# Tuning a nanobody against Nocardioides IscA

The target, the Fe-S cluster assembly iron-binding protein IscA from Nocardioides: MLTLTENARDILRKVPHQPELGPGAGLRISRSQAGDGVFLTSLTHAPRRGDEVLDDDGARVFLGPLAAERYDGGRLDARTDPQGRIEFVVRRAS

The starting nanobody: QVKLEESGGGLVQAGGSLRLSCAASERLSDNARMAWFRQAPGAEREFVAVISMGGGSTYYADSVKGRFTISRDNAKVTVYLQMNNLKREDTAVYFCAVYLYTPTEGEDVFKTYWGQGTQVTVSS

Predicted structure:
């Protein structure tokens, strides 16, 4: 099970207030379908079927099946870069 | 701080062609992916195509397969979307995105950058 830092919770609780996303929105983490072994993040209005859904008091994360497997026992953080943009970091369990 | 600038949108007749460009403000690493999304009025932003900057592998939404081709330049700064046989249903604002994925020892880092969008309008 993936856990969230306080910074990640704070940032993700703001996502549903963005007008283009809506109240059910969260961060989706999934394996790219391009067959390149890459994992992707995106802000989405809802989970896809089969996603593992994490809801930490309004901070929502949706994990595709392969992401759920890779990040099991991990910790999701969110940081601000020097230009004020948000990056996501997952510390993996091992 | 990657900045993205799309160009090449405009008005085109059904059956026609357009070529969109997305220029990144810096060279992208081999782990980067550049993608096109589109959003019609009142609809959700939908995936169109993606290209790996390293290996050049591509993936397309079913609705555009065979009509659209994504490509990149040798400098790994610009991505193109060649759109052929355009249909009214392709009318949308087209957005470029860059996904930077950096797996390290113990950590995976994800950064995503979006362009401002370029309007594509297909008339009959």
């Amino acid at each position: 099970m993936l856990t969230l830092t306080e910074n990640a919770r704070d940032i993700l609780r703001k996502v549903p207030h963005q007008p283009e996303l809506g109240p059910g929105a969260g961060l989706r983490i999934s394996r790219s379908q391009a067959g390149d072994g890459v994992f992707l993040t995106s802000l989405t209005h809802a989970p896809r079927r089969g996603d593992e859904v994490l809801d930490d008091d309004g901070a929502r994360v949706f994990l595709g099946p392969l992401a759920a497997e890779r990040y099991d026992g991990g910790r999701l953080d969110a940081r601000t870069d020097p230009q004020g943009r948000i990056e996501f970091v997952v510390r993996r369990a091992s | 701080q990657v900045k993205l600038e799309e160009s090449g949108g405009g008005l085109v007749q059904a059956g026609g062609s357009l070529r969109l460009s997305c220029a990144a403000s810096e060279r992208l690493s081999d782990n980067a992916r550049m993608a096109w999304f589109r959003q019609a009025p009142g609809a959700e932003r939908e995936f169109v195509a993606v290209i790996s900057m390293g290996g050049g592998s591509t993936y397309y939404a079913d609705s555009v397969k065979g009509r659209f081709t994504i490509s990149r330049d040798n400098a790994k700064v610009t991505v193109y979307l060649q759109m052929n046989n355009l249909k009214r249903e392709d009318t949308a604002v087209y957005f470029c995105a860059v996904y930077l994925y950096t797996p390290t020892e113990g950590e995976d880092v994800f950064k995503t950058y979006w362009g401002q969008g370029t309007q594509v309008t297909v008339s009959s």

The site spans the target's S32–T41 loop and strand, helix residues R70 and Y71, and the R85–R92 stretch. At the start, the binder's CDR3 ran along that stretch, while CDR1 and CDR2 faced the loop. Numbering is sequential along each chain rather than an antibody scheme, and substitutions are always the binder's. All structures and outcomes here were computed, not measured.

## Variant 1

R33K, Y101M and D108S sent predicted affinity sharply down. Binder R33 had formed a salt bridge with target D36, Y101 had hydrogen-bonded to target R70, and D108 had paired with target R70 and R92. No reliable pose emerged, and the blame cannot be divided.

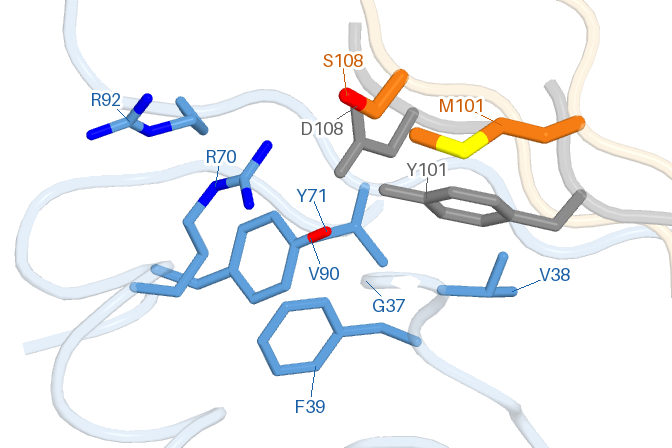
D108S and Y101M near target F39, R70 and R92, with old side chains gray, new ones orange and target residues blue. Each close-up shows one of several predicted models, with close polar atoms joined by dashes; the description keeps to bonds found in a majority of the models.

## Variant 2

With N31R, S57L, D108Y and F110M, predicted affinity fell steeply and the binder could not be placed confidently. N31 and S57 had only grazed the target. Losing D108's charge, or F110's ring against target F39, L40, T41, Y71 and F88, probably mattered more.

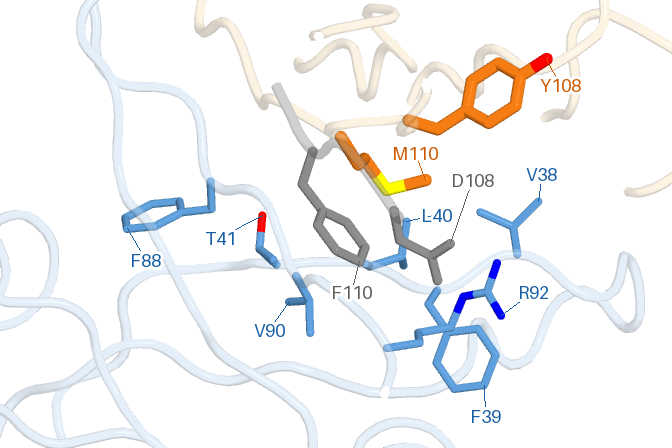
F110M and D108Y overlaid on the earlier pose, near target F39, F88 and R92.

## Variant 3

V50A and F110P also brought a large fall in predicted affinity, leaving the pose uncertain. V50 had merely brushed target A34, but F110 had a backbone hydrogen bond with target F88. Proline lacks both an aromatic ring and a backbone NH, making it the likelier cause.

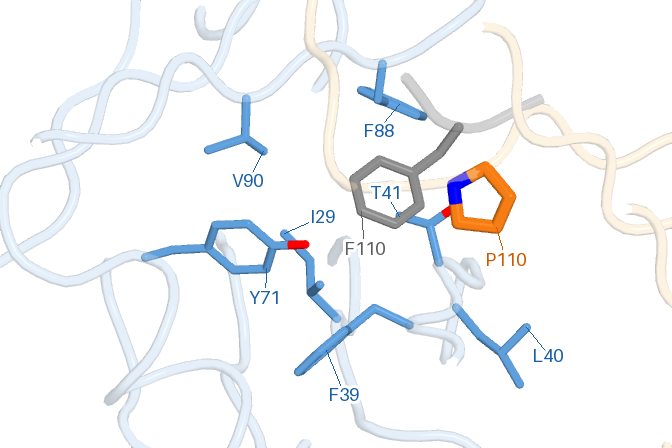
F110P overlaid on the earlier pose, among target F39, Y71 and F88.

## Variant 4

Predicted affinity dropped heavily with G106T and D108N, and no dependable pose remained. G106 had bonded to target R92 through the backbone. Asparagine is about aspartate's size but neutral, suggesting that target R70 and R92 need a charged partner.

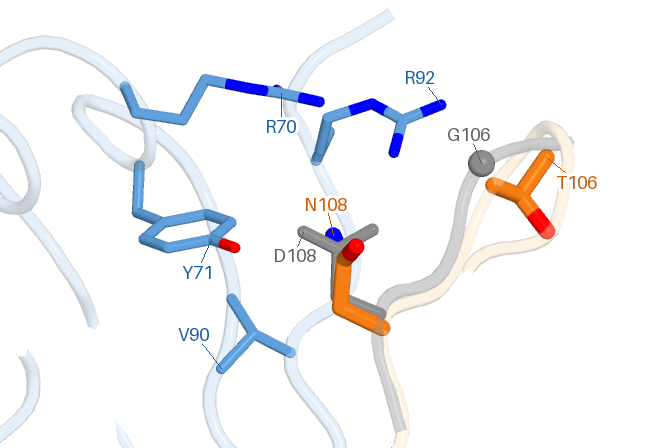
D108N and G106T beside target R70 and R92.

## Variant 5

Y99H, Y101L and V109M lowered predicted affinity. The original side chains had rested on target L40, on V38 and F39, and on V89, respectively. Without a trustworthy pose, disturbed hydrophobic packing is only a guess.

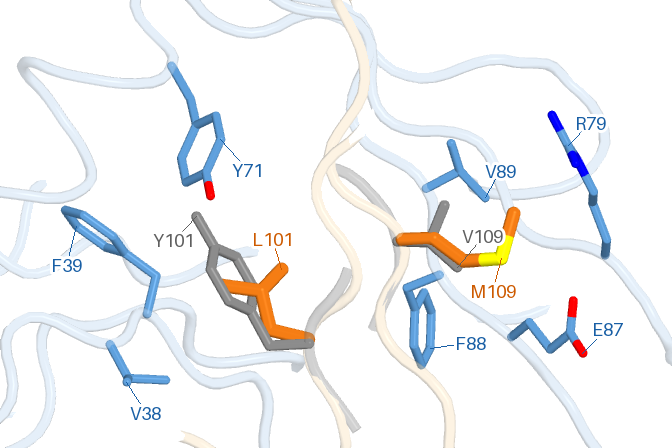
Y101L and V109M near target V38, F39 and V89.

## Variant 6

N31T, Y99F and G106D raised predicted affinity, and this became the best design so far. T31 still grazed target V38, F99 traded packing on target L40 for a light touch on T41, and D106 kept the backbone bond with target R92. An acid may suit this arginine-rich region, though no new salt bridge appeared.

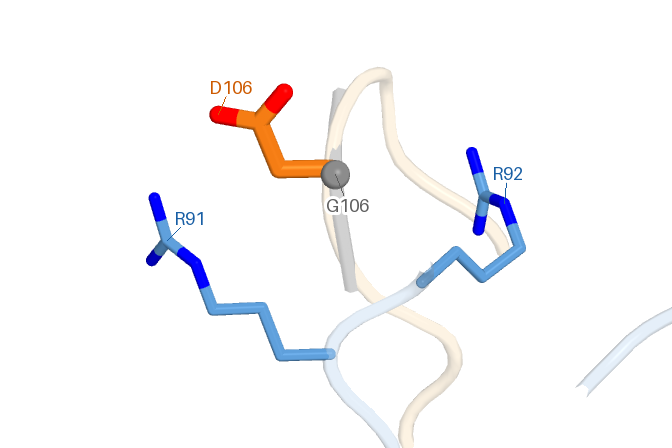
G106D beside target R91 and R92.

## Variant 7

Predicted affinity fell with E107D, V109M and Y113Q. In CDR3, D107 added a salt bridge with target R91, M109 stayed on target V89, and Q113 hydrogen-bonded to target R85 where tyrosine had packed. The new polar contacts perhaps failed to replace that ring's broad surface.

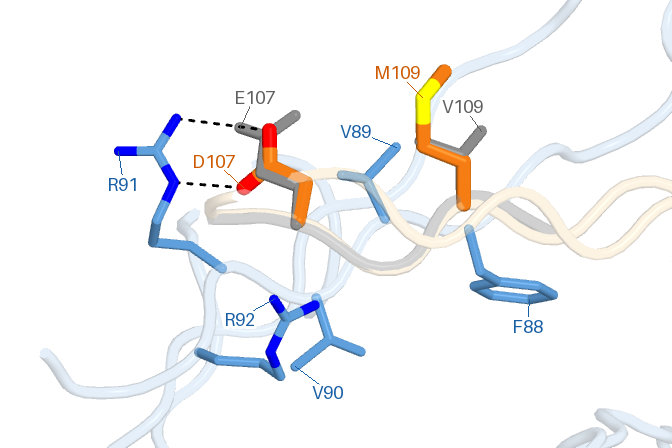
E107D and V109M along target V89, R91 and R92.

## Variant 8

R33N, S52H and Y101L left predicted affinity essentially level and were not kept. N33 lost the salt bridge with target D36 but packed on L40, and H52 leaned on target A34. L101 gave up the bond to target R70 and most of its packing. Gains may have offset losses, but neither lost polar contact looked indispensable.

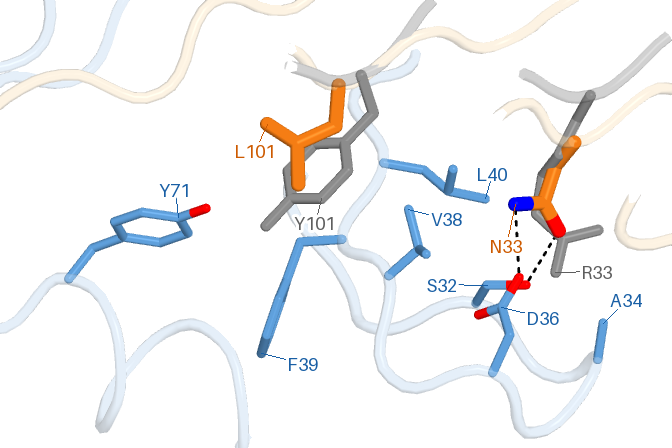
R33N and Y101L near target D36, F39 and L40.

## Variant 9

R33K with S52W reduced predicted affinity. K33 packed on target V38 and L40 but, although still positive, made no salt bridge with target D36. W52 pressed against that aspartate, plausibly burying a charge that prefers water or polar partners.

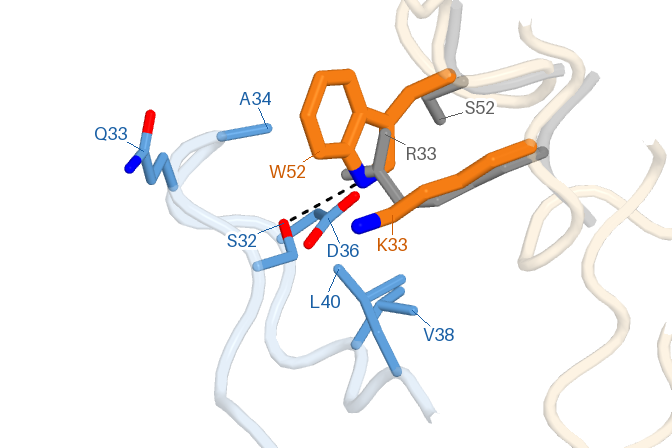
R33K and S52W around target D36, V38 and L40.

## Variant 10

A steep fall in predicted affinity followed D108Y and Y113I, with no credible pose. Y113 had lain against target R85, and tyrosine at 108 again removed the acid serving target R70 and R92.

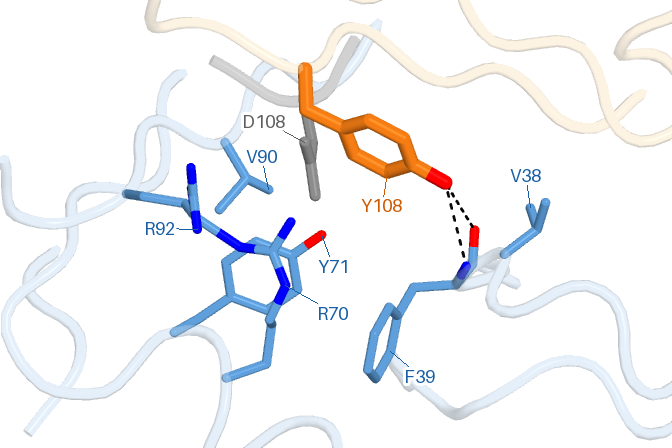
D108Y near target R70, Y71 and R92.

## Variant 11

With S57N and T102E, predicted affinity rose, giving a new best design so far. In CDR2, N57 packed on target A34, which serine had only skimmed. E102 made no lasting contact, and binder K111 lost its salt bridge with target E87. The closer fit at 57 may have helped, but was not tested alone.

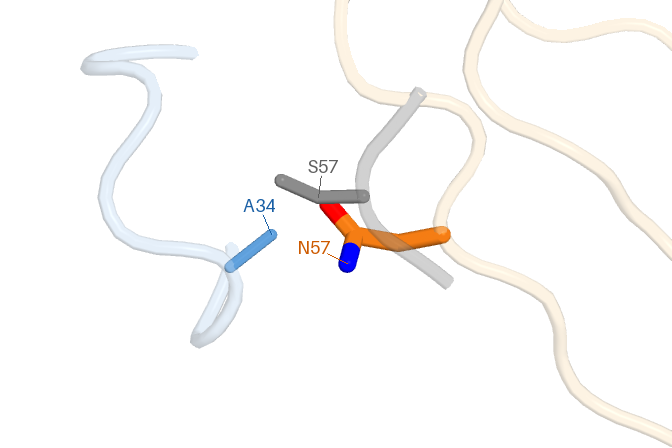
S57N beside target A34.

## Variant 12

R33M, D106F and F110S pushed predicted affinity down. M33 lost the polar contacts with target S32 and D36, while F106 kept its backbone bond. S110 stayed backbone-bonded to target F88 but packed only on T41, probably leaving the hydrophobic patch underfilled.

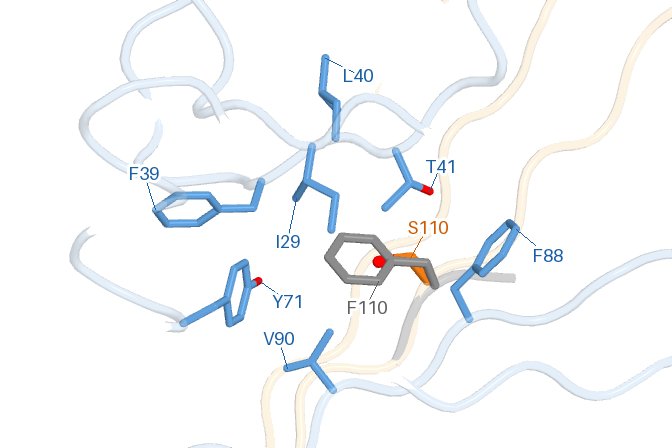
F110S facing target F39, L40, T41 and F88.

## Variant 13

Predicted affinity fell far with D106G and D108E. E108 preserved the salt bridges with target R70 and R92, and G106 its backbone bond, but binder T104 lost its hydrogen bond to R92. The longer acid or more flexible glycine may have unsettled the loop, though the contacts hardly explain so large a fall.

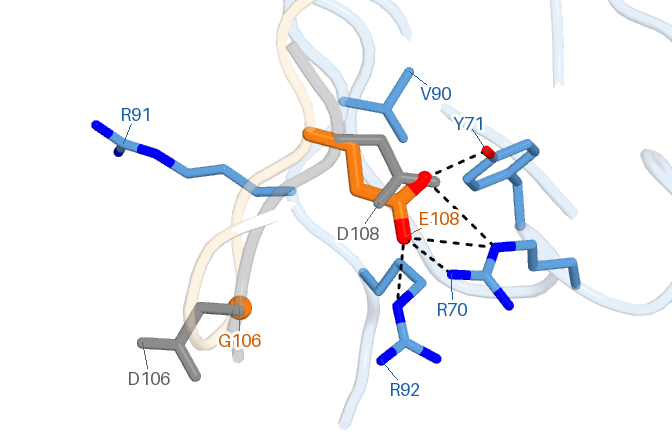
D108E and D106G near target R70, Y71 and R92.

## Variant 14

R33G and F110A cut predicted affinity severely and left the placement unresolved. Glycine removed the side chain reaching target S32, D36 and L40, and alanine removed the ring lying against target F39 and F88.

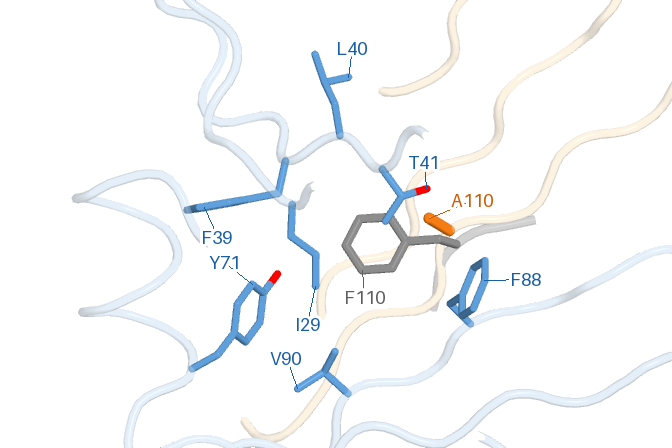
F110A overlaid on the earlier pose, near target F39, L40 and F88.

## Variant 15

R33E and V109T lifted predicted affinity and were carried forward. E33 kept the hydrogen bond to target S32 and packed on V38, but put a like charge near D36, normally a penalty. T109, shaped much like valine, stayed on target V89. New contacts from binder Y59 to target Q33 and binder S52 to target D36 suggest that CDR2 settled more snugly.

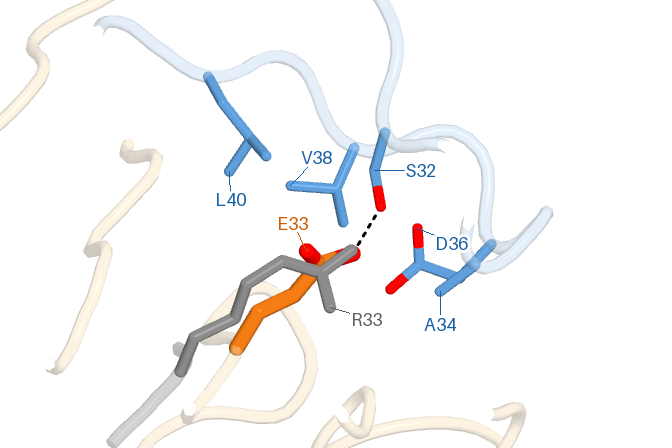
R33E among target S32, D36 and V38.

## Variant 16

Y59G, T109S and F110W produced a large fall in predicted affinity. G59 lost its hold on target Q33, while S109 remained on target V89. W110 added packing on target V90 and a hydrogen bond to F39's backbone. Either those additions could not make up for losing Y59, or the larger ring fitted poorly.

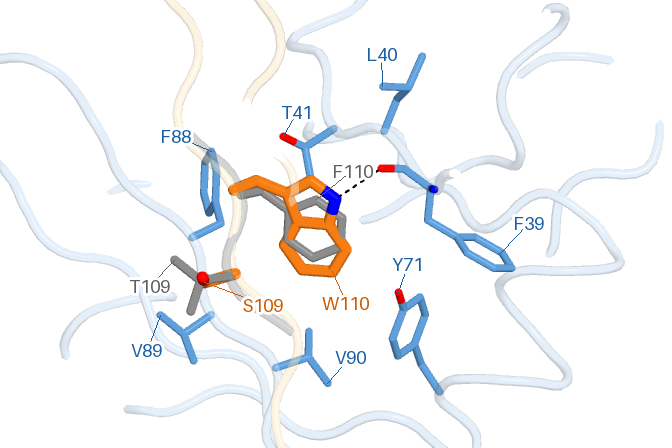
F110W and T109S near target F39, F88 and V89.

## Variant 17

Restoring starting residues through T31N, E33R, N57S and T109V drove predicted affinity far down. N31 packed on target V38 and V109 on V89, but R33 did not regain its salt bridge, and S57 lost a hydrogen bond to target A34's backbone. Binder Y59 and F99 also lost packing, supporting the earlier substitutions as a group.

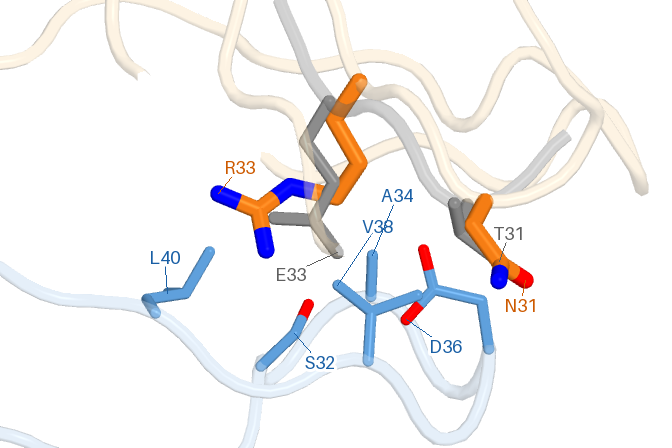
E33R and T31N near target S32, D36 and V38.

## Variant 18

V50I, M53W, G55S and K111R increased predicted affinity and were kept. S55 gave target D36 a hydrogen bond that glycine had not, the most evident gain, although it was not isolated. I50 brushed target S32 and L40, W53 made no persistent contact, and R111 packed on target E87 as lysine had.

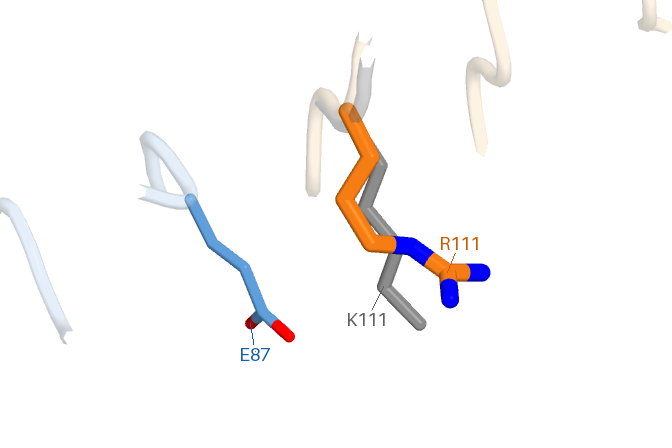
K111R beside target E87.

## The resulting design

Variant 18 was the best overall, with a confidently modelled interface and predicted affinity far above the start. It combined the substitutions of variants 6, 11, 15 and 18.

Its sequence: QVKLEESGGGLVQAGGSLRLSCAASERLSDTAEMAWFRQAPGAEREFVAIISWGSGNTYYADSVKGRFTISRDNAKVTVYLQMNNLKREDTAVYFCAVFLYEPTEDEDTFRTYWGQGTQVTVSS

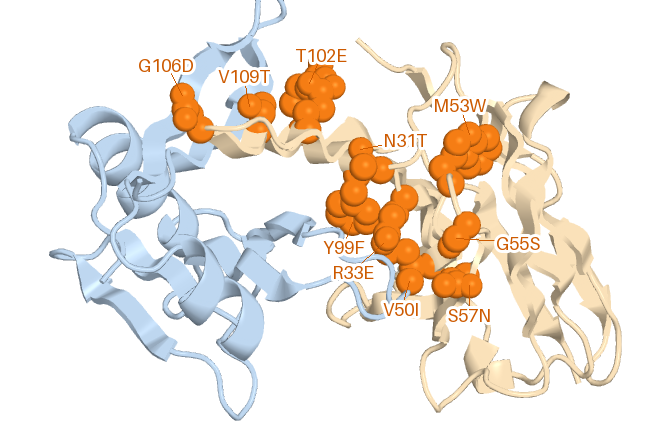
The final complex, with the target pale blue, the binder pale orange and side chains that differ from the start as orange spheres.

## What this target wants

The predictions favor a CDR3 backbone-bonded to target F88, V90 and R92, anchored by binder D108 and F110. Position 108 appears to need a short acid for target R70 and R92, and 110 a phenyl ring for the patch around target F39, Y71 and F88. Every variant changing either lost predicted affinity, though always alongside other substitutions.

Around those anchors, the favored design kept aromatics at binder 99, 101 and 113, acids at 106 and 107, and a compact threonine at 109. In CDR2, small polar side chains at 52, 55 and 57 hydrogen-bonded to target D36, while Y59 held target Q33. Binder position 33 did not need a positive charge.

The predictions argue against neutralizing or lengthening D108, resizing F110, stripping Y59 and, more tentatively, placing tryptophan at 52 or methionine at 109.